Student: The target is a HypC/HybG/HupF family hydrogenase formation chaperone from Thermus: MCLAIPGRIVELLDENDHFAVVEVAGVRRKINVDLLKQEGVRPGDWVLIHVGFAMSKVSEEQAQAQLRLLAMLDEEAQAVEEVQGYRFD

The starting design is a 93-residue minibinder: GWYVVDVRSNRFRKEDDTIVEAYIALARNPETGERLLVVLIIEENEPYAELEIFEKDENGVKFLKSYEIPKEEVDFDDIKEYILELLLEYMEQ

The predicted pose of the binder on its target:
């Protein structure tokens, strides 16, 4: 599956940590933000998530459009379940 | 021309304990300002790795294409160079 799910950054971890806490459909998970470190991220920023990476920052409008697309394709629940299942050791 | 900025990796387990390794590279074309994300996904119980290519801009990412690659063809000892090779093959199409 090639669809990214939007999430909102709610907490930044240590600046040397690869992860931030992101909220996806009401569930909080650690997501790898390495690709966004140069441009920077802040709590409240929206990101697109794929395979545990935050791939890009997006506007709230773009995030809501992506959520509507996932819902129309009946894929939002599957994408949320995937993110909820990630375990980073 | 196109060049890869860096390659990052994730390794995680799914709910059923299946291991997933994902490698992601950001490629840039300094002449056009274009950016690509190249993702190689290697899931423990699958016979093929999946290579995905996205265009990245200020508005997000757009899926361009994916390929299935037999796992025996993946160069696990030099995954960064392998990803660069695949990107160059894509660019020649």
């Amino acid at each position: 599956m090639c669809l990214a799910i939007p999430g909102r950054i709610v907490e930044l971890l240590d600046e040397n940590d690869h992860f931030a806490v992101v909220e996806v459909a009401g569930v909080r998970r650690k997501i790898n933000v390495d690709l966004l470190k140069q441009e920077g991220v802040r709590p409240g920023d929206w990101v697109l998530i794929h395979v545990g990476f935050a791939m890009s920052k997006v506007s709230e409008e773009q995030a809501q459009a992506q959520l509507r697309l996932l819902a129309m394709l009946d894929e939002e629940a599957q994408a949320v379940e995937e993110v909820q299942g990630y375990r980073f050791d | 021309g196109w060049y890869v900025v860096d390659v990052r990796s994730n390794r995680f387990r799914k709910e059923d304990d299946t291991i997933v390794e994902a490698y992601i590279a950001l490629a840039r074309n300094p002449e056009t300002g274009e950016r690509l994300l190249v993702v190689l996904i290697i899931e423990e119980n699958e016979p093929y790795a999946e290579l995905e290519i996205f265009e990245k801009d200020e508005n997000g990412v757009k899926f361009l294409k994916s390929y299935e690659i037999p796992k025996e063809e993946v160069d696990f000892d030099d995954i960064k160079e392998y990803i660069l090779e695949l990107l160059l093959e894509y660019m020649e199409q």

Where do they meet?

Tutor: The binder's strands cover a largely hydrophobic patch formed by the target's L35, V51, F53 and M55, with C2 and H50 alongside. Its first strand also pairs with the target's backbone at R87. Every structure and outcome here is predicted, and none is measured.

Student: The first trial makes S9→I in binder strand 1 and I24→D in strand 2. S9 grazes target N32 and F53, while I24 rests on target L35, F53 and M55. Would this variant bind better or worse than the start?

Tutor: Worse, by prediction, so neither substitution is kept. I9 remains peripheral, and D24 loses target M55. A carboxylate against that hydrophobic patch is the likely cost, though the two changes are not separated.

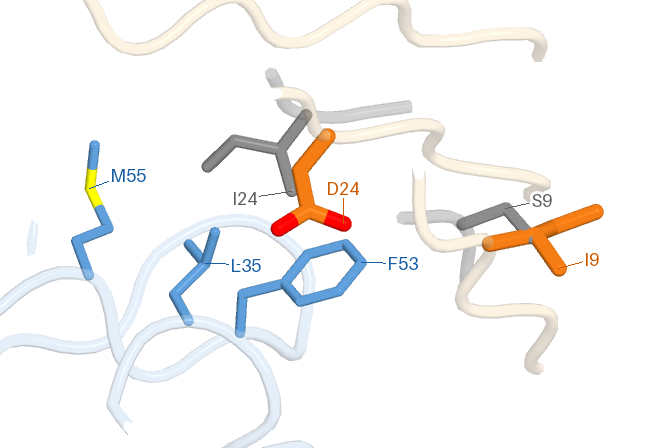
Binder I24→D and S9→I, with old side chains gray, new ones orange, and target L35, F53 and M55 blue. Dashes in these pictures mark polar contacts in a single prediction; the description keeps to bonds found in a majority of the models.

Student: Next, I24→A alone shortens that same binder side chain. How does it compare?

Tutor: It is predicted to bind more tightly and becomes the best design so far. A24 keeps target L35 and F53 but loses M55, while binder A22 gains target F53 and binder V61 reaches M55. A small, uncharged residue may let the surrounding sheet settle closer.

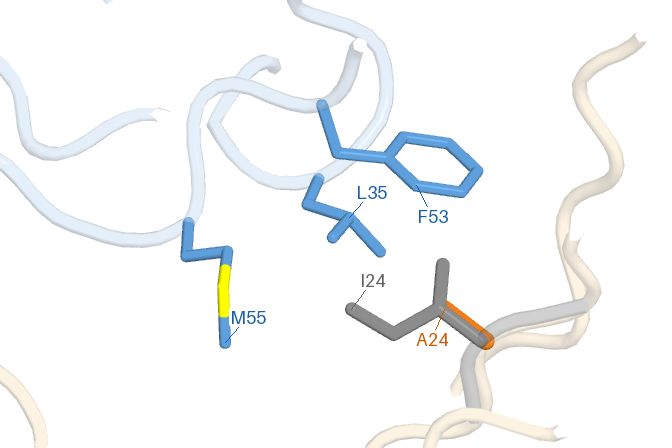
Binder I24→A beside target L35, F53 and M55.

Student: Binder A22, in strand 2, now touches target V51 and F53. How would A22→S change engagement?

Tutor: Modelled engagement is essentially unchanged, so alanine stays. Serine keeps both contacts and hydrogen-bonds to the backbone of target V51, but binder N10 loses its own bond there. One bond seems simply to replace another.

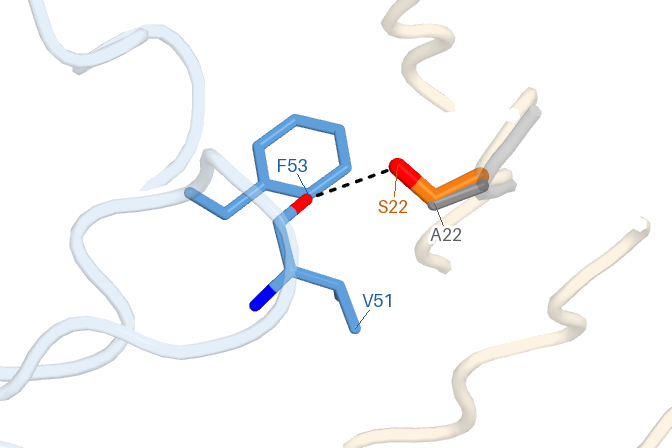
Binder A22→S with target V51 and F53.

Student: Binder F54, in strand 4, lies against target H50 and M55. Does F54→W hurt or help?

Tutor: It helps predicted binding and is carried forward. Tryptophan retains those partners and extends to target C2, L3 and A4, while binder V61 gains target L48. The larger ring probably covers more of the target's N-terminal loop.

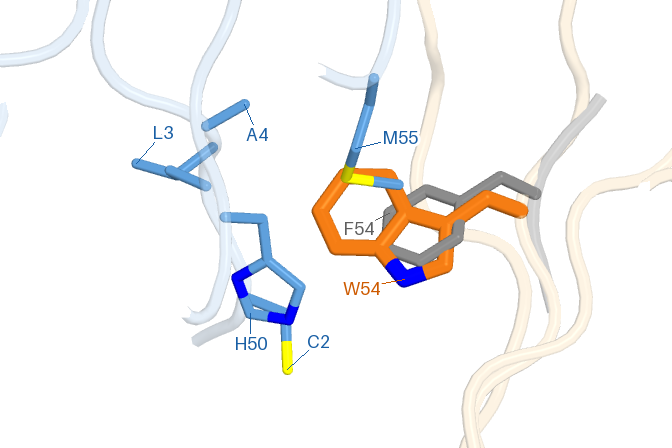
Binder F54→W among target C2, L3, A4, H50 and M55.

Student: In binder strand 1, R8 contacts target D34, L35 and F53, and F12 contacts target V51, Y86 and F88. Would R8→I with F12→I bind better or worse than the best design so far?

Tutor: Neither; the prediction is about the same, and both are set aside. I8 keeps the arginine's partners. I12 loses target F88, but binder R11 gains a backbone hydrogen bond with target D89, which may compensate.

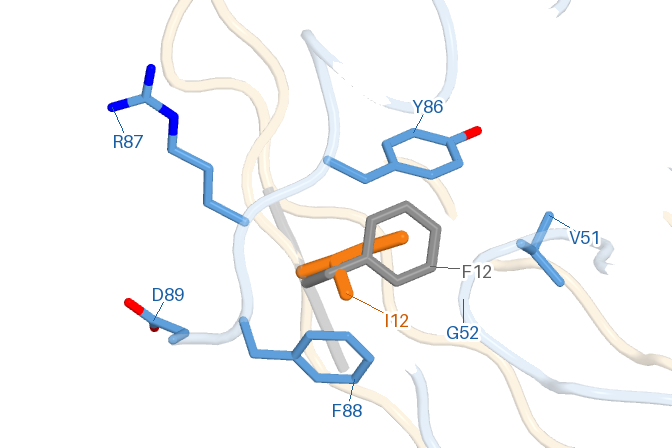
Binder F12→I near target V51, Y86, F88 and D89.

Student: Binder E15 sits in a loop near the target's E81, another negative charge. How does the E15→P variant compare?

Tutor: It is expected to bind much as before, so glutamate stays. Proline removes the pairing of like charges and touches target G85. Perhaps that repulsion is weak, or proline's rigidity offsets the relief.

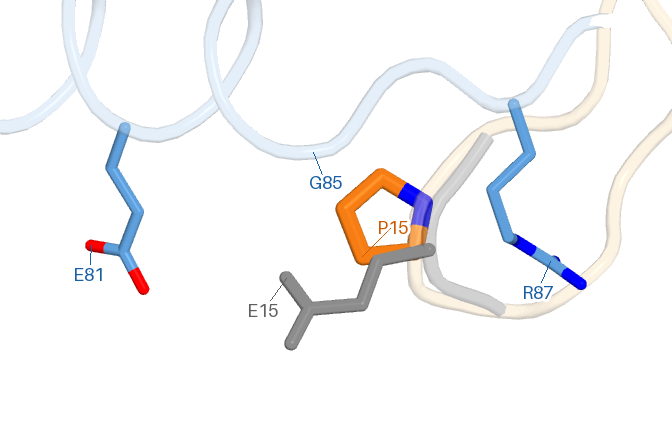
Binder E15→P with target E81, G85 and R87.

Student: Now come R8→E, R13→K and A24→D. Binder R8 lies on target D34, L35 and F53, and binder A24 shares the latter two. Binder R13, in strand 1, pairs backbones with target R87 despite their like charges. How would engagement change?

Tutor: It weakens in the model, and none is kept. K13 preserves the backbone pairing. E8 forms a salt bridge with target K37 but sits near the acidic D34, and D24 lies against target L35 and F53. Either new acid could be costly, though the echo of the first trial casts suspicion on D24.

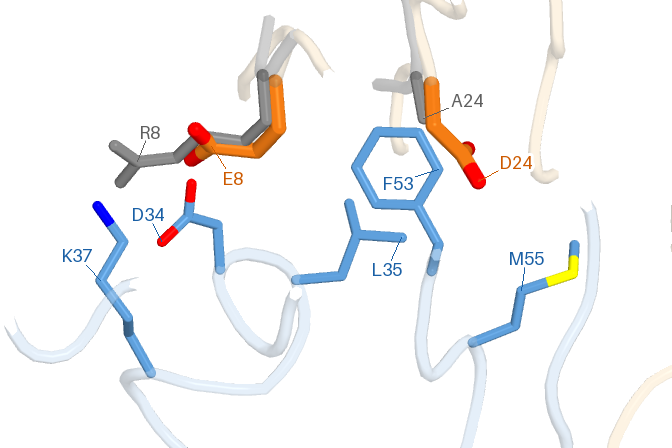
Binder R8→E and A24→D with target D34, L35, K37, F53 and M55.

Student: Do S9→V, F12→L and W54→T together hurt or help? Binder S9 bonds through its backbone to target N32, F12 touches target V51, Y86 and F88, and W54 spans target C2, L3, A4, H50 and M55.

Tutor: Neither, as computed, so the best design so far stands. V9 only brushes the target, L12 keeps the phenylalanine's partners, and T54 makes no lasting contact. Binder R11 again pairs with target D89, which might compensate, but the contacts don't fully explain why losing tryptophan costs so little.

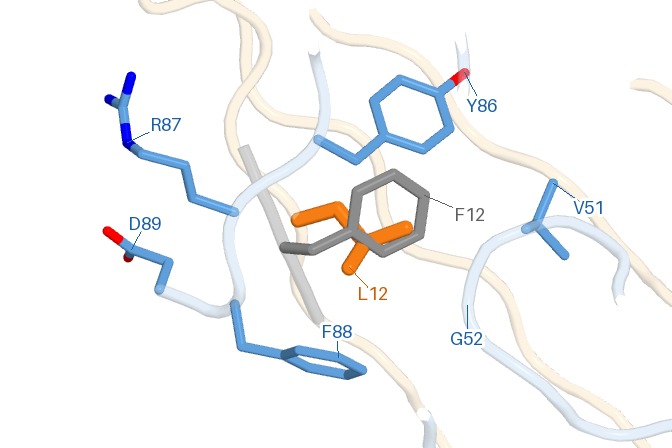
Binder F12→L beside target V51, Y86, F88 and D89.

Student: Would F12→I alone, replacing the binder's ring against target V51, Y86 and F88, bind better or worse?

Tutor: About the same by prediction, and it is not adopted. Isoleucine holds those contacts, and the bond from binder R11 to target D89 reappears. This position apparently accepts hydrophobic bulk without needing an aromatic ring.

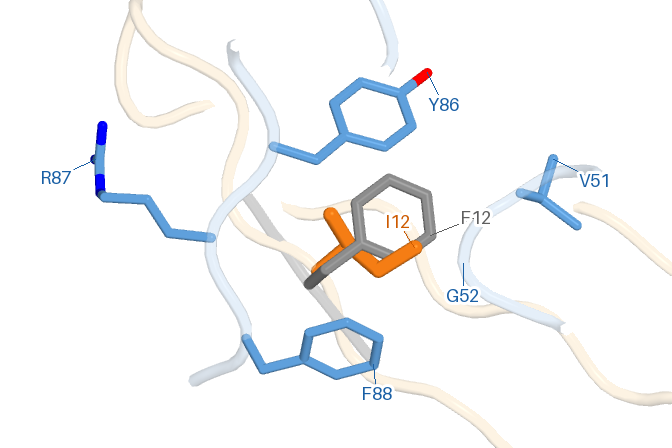
Binder F12→I with target V51, G52, Y86, R87 and F88.

Student: Binder N59, in a loop, hydrogen-bonds to target Q62. How does the N59→D variant compare?

Tutor: Its computed binding is much the same, so asparagine remains. Aspartate loses the bond and only skims target V58 and Q62, suggesting that this contact contributes little.

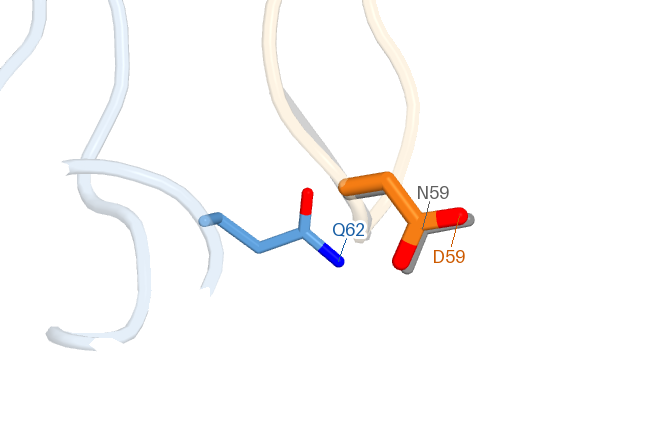
Binder N59→D near target Q62.

Student: How would R8→L with K56→Y change engagement? Binder R8 touches target D34, L35 and F53. Binder K56, in strand 4, forms a salt bridge with target E39, bonds to the backbone of M55 and rests against S56.

Tutor: Predicted engagement weakens, and both are dropped. L8 keeps the arginine's partners, whereas Y56 has no stable contact. Losing the lysine's polar interactions is the likelier cause, although this trial doesn't isolate it.

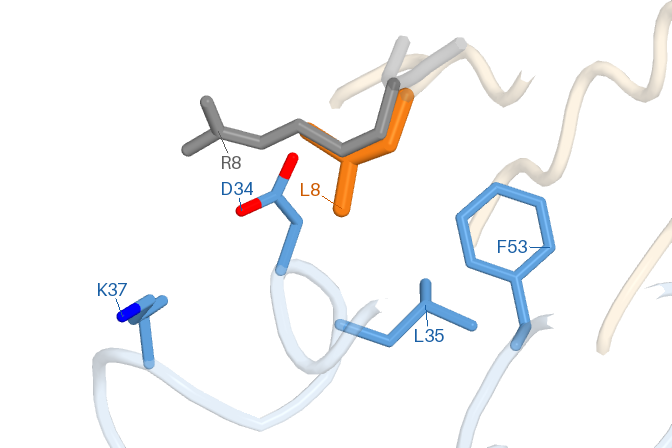
Binder R8→L with target D34, L35, K37 and F53.

Student: Next are F12→Y, R35→Q and E52→L. Binder F12 sits against target V51, Y86 and F88; R35, in strand 3, has no lasting contact; and E52, in strand 4, hydrogen-bonds to target H50. Do they hurt or help?

Tutor: They help in the prediction, and all three carry forward. Y12 keeps the same partners, Q35 stays out of contact, and L52 lightly touches target C2 and H50. Binder V39 gains target H50, binder E15 gains target Q84, and the like-charge encounters with target E81 and R87 disappear. The benefit may come from a small overall adjustment, with no single substitution clearly responsible.

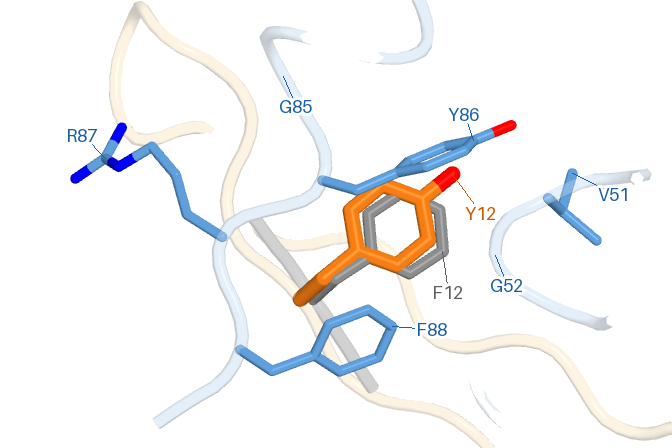
Binder F12→Y beside target V51, Y86 and F88.

Student: Binder E15 now rests on target Q84. Would E15→P bind better or worse in this setting?

Tutor: Worse, the model suggests, so E15 stays. Proline again touches target G85, but binder S9 loses its bond to target N32, W54 loses target A4, and V61 loses target L48. Since proline was neutral earlier, its rigidity may matter only with the loop seated this way.

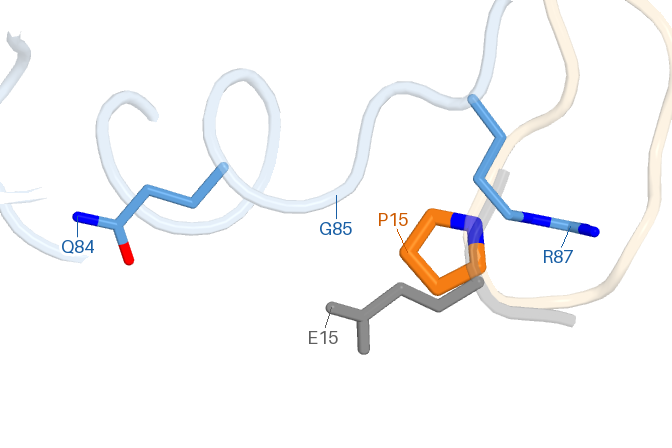
Binder E15→P with target Q84, G85 and R87.

Student: Binder R13 lies against target R87 and pairs with its backbone, while binder A24 touches target L35 and F53. How does a variant with R13→Q and A24→I compare?

Tutor: It is predicted to bind more tightly and becomes the best design so far. Q13 keeps the backbone pairing, I24 regains target M55, and binder W54 adds a hydrogen bond to target H50. Alanine beat isoleucine earlier, so either the changed surroundings now suit the larger residue, or removing a positive charge beside target R87 supplies the gain.

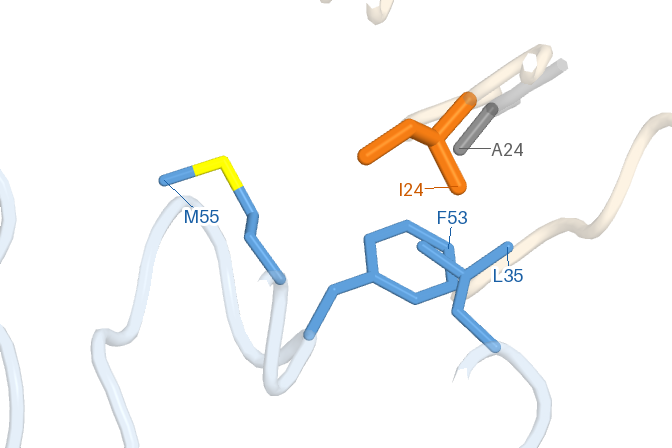
Binder A24→I against target L35, F53 and M55.

Student: How would Y12→L, A22→S and L37→K change engagement? Binder Y12 contacts target V51, Y86 and F88, A22 touches target V51, and L37, in strand 3, rests on target M55.

Tutor: Predicted engagement weakens sharply, and all are rejected. The model cannot place this binder reliably, so there are no new contacts to read. L12 and S22 were each tolerated in earlier designs, which points toward the charge of K37 beside target M55, although the combination could also be responsible.

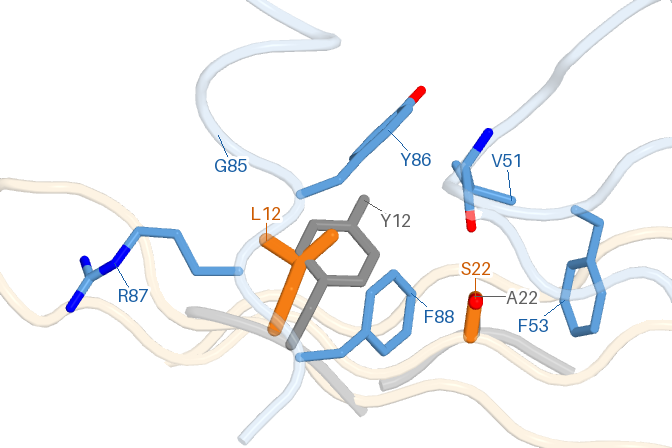
Binder Y12→L and A22→S, laid onto the earlier design's pose, with target V51, F53, Y86 and F88.

Student: Does I24→M hurt or help, given that binder I24 covers target L35, F53 and M55?

Tutor: Neither, by prediction, so isoleucine stays. Methionine keeps those partners and reaches target H50, and binder K56 regains its salt bridge with target E39. However, binder W54 loses its bond to H50, so the gains and loss may cancel.

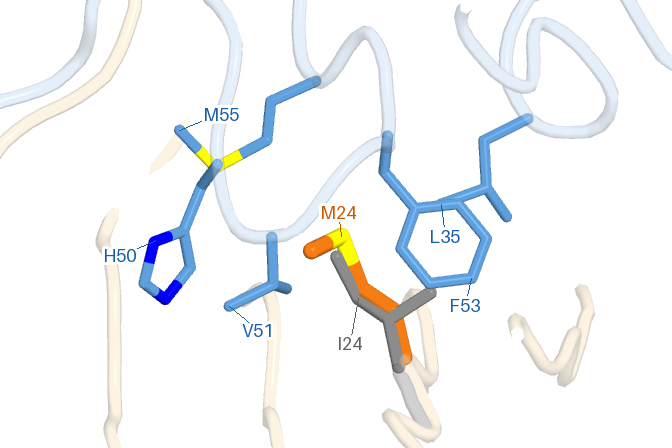
Binder I24→M among target L35, H50, V51, F53 and M55.

Student: Which design comes out best overall?

Tutor: The one carrying F12→Y, R13→Q, R35→Q, E52→L and F54→W, with position 24 back at isoleucine. Its interface is confidently modelled, and it is predicted to bind far better than the start: GWYVVDVRSNRYQKEDDTIVEAYIALARNPETGEQLLVVLIIEENEPYAELLIWEKDENGVKFLKSYEIPKEEVDFDDIKEYILELLLEYMEQ

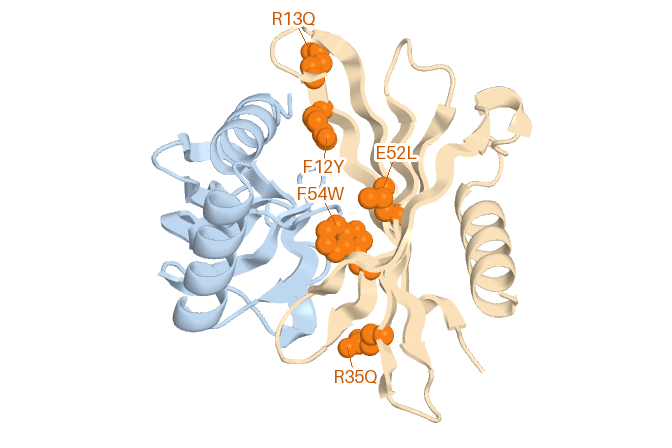
The final complex, with the target pale blue, the binder pale orange, and side chains that differ from the start as orange spheres.

Student: What does this target want from a binder?

Tutor: The predictions favor an uncharged, mostly hydrophobic center, with binder positions 22, 24, 37 and 41 covering target L35, V51, F53 and M55. A small residue suits 22, while 24 accepts alanine, isoleucine or methionine, depending on context. Position 12 takes an aromatic or branched hydrophobic residue against target V51, Y86 and F88. At 54, tryptophan is favored over phenylalanine and reaches the target's N-terminal loop, though one combination does as well without it.

Around that center, they favor keeping the polar anchors: binder N10 against the backbone of target V51 and G52, backbone pairing from position 13 to target R87, the salt bridge from binder D17 to that arginine, and binder K56 against the backbone of target M55. The case for N10, D17 and I41 rests on contacts alone. They argue against aspartate at 24, lysine at 37 and tyrosine at 56, each seen only alongside other substitutions, and against proline at 15, which is neutral at best.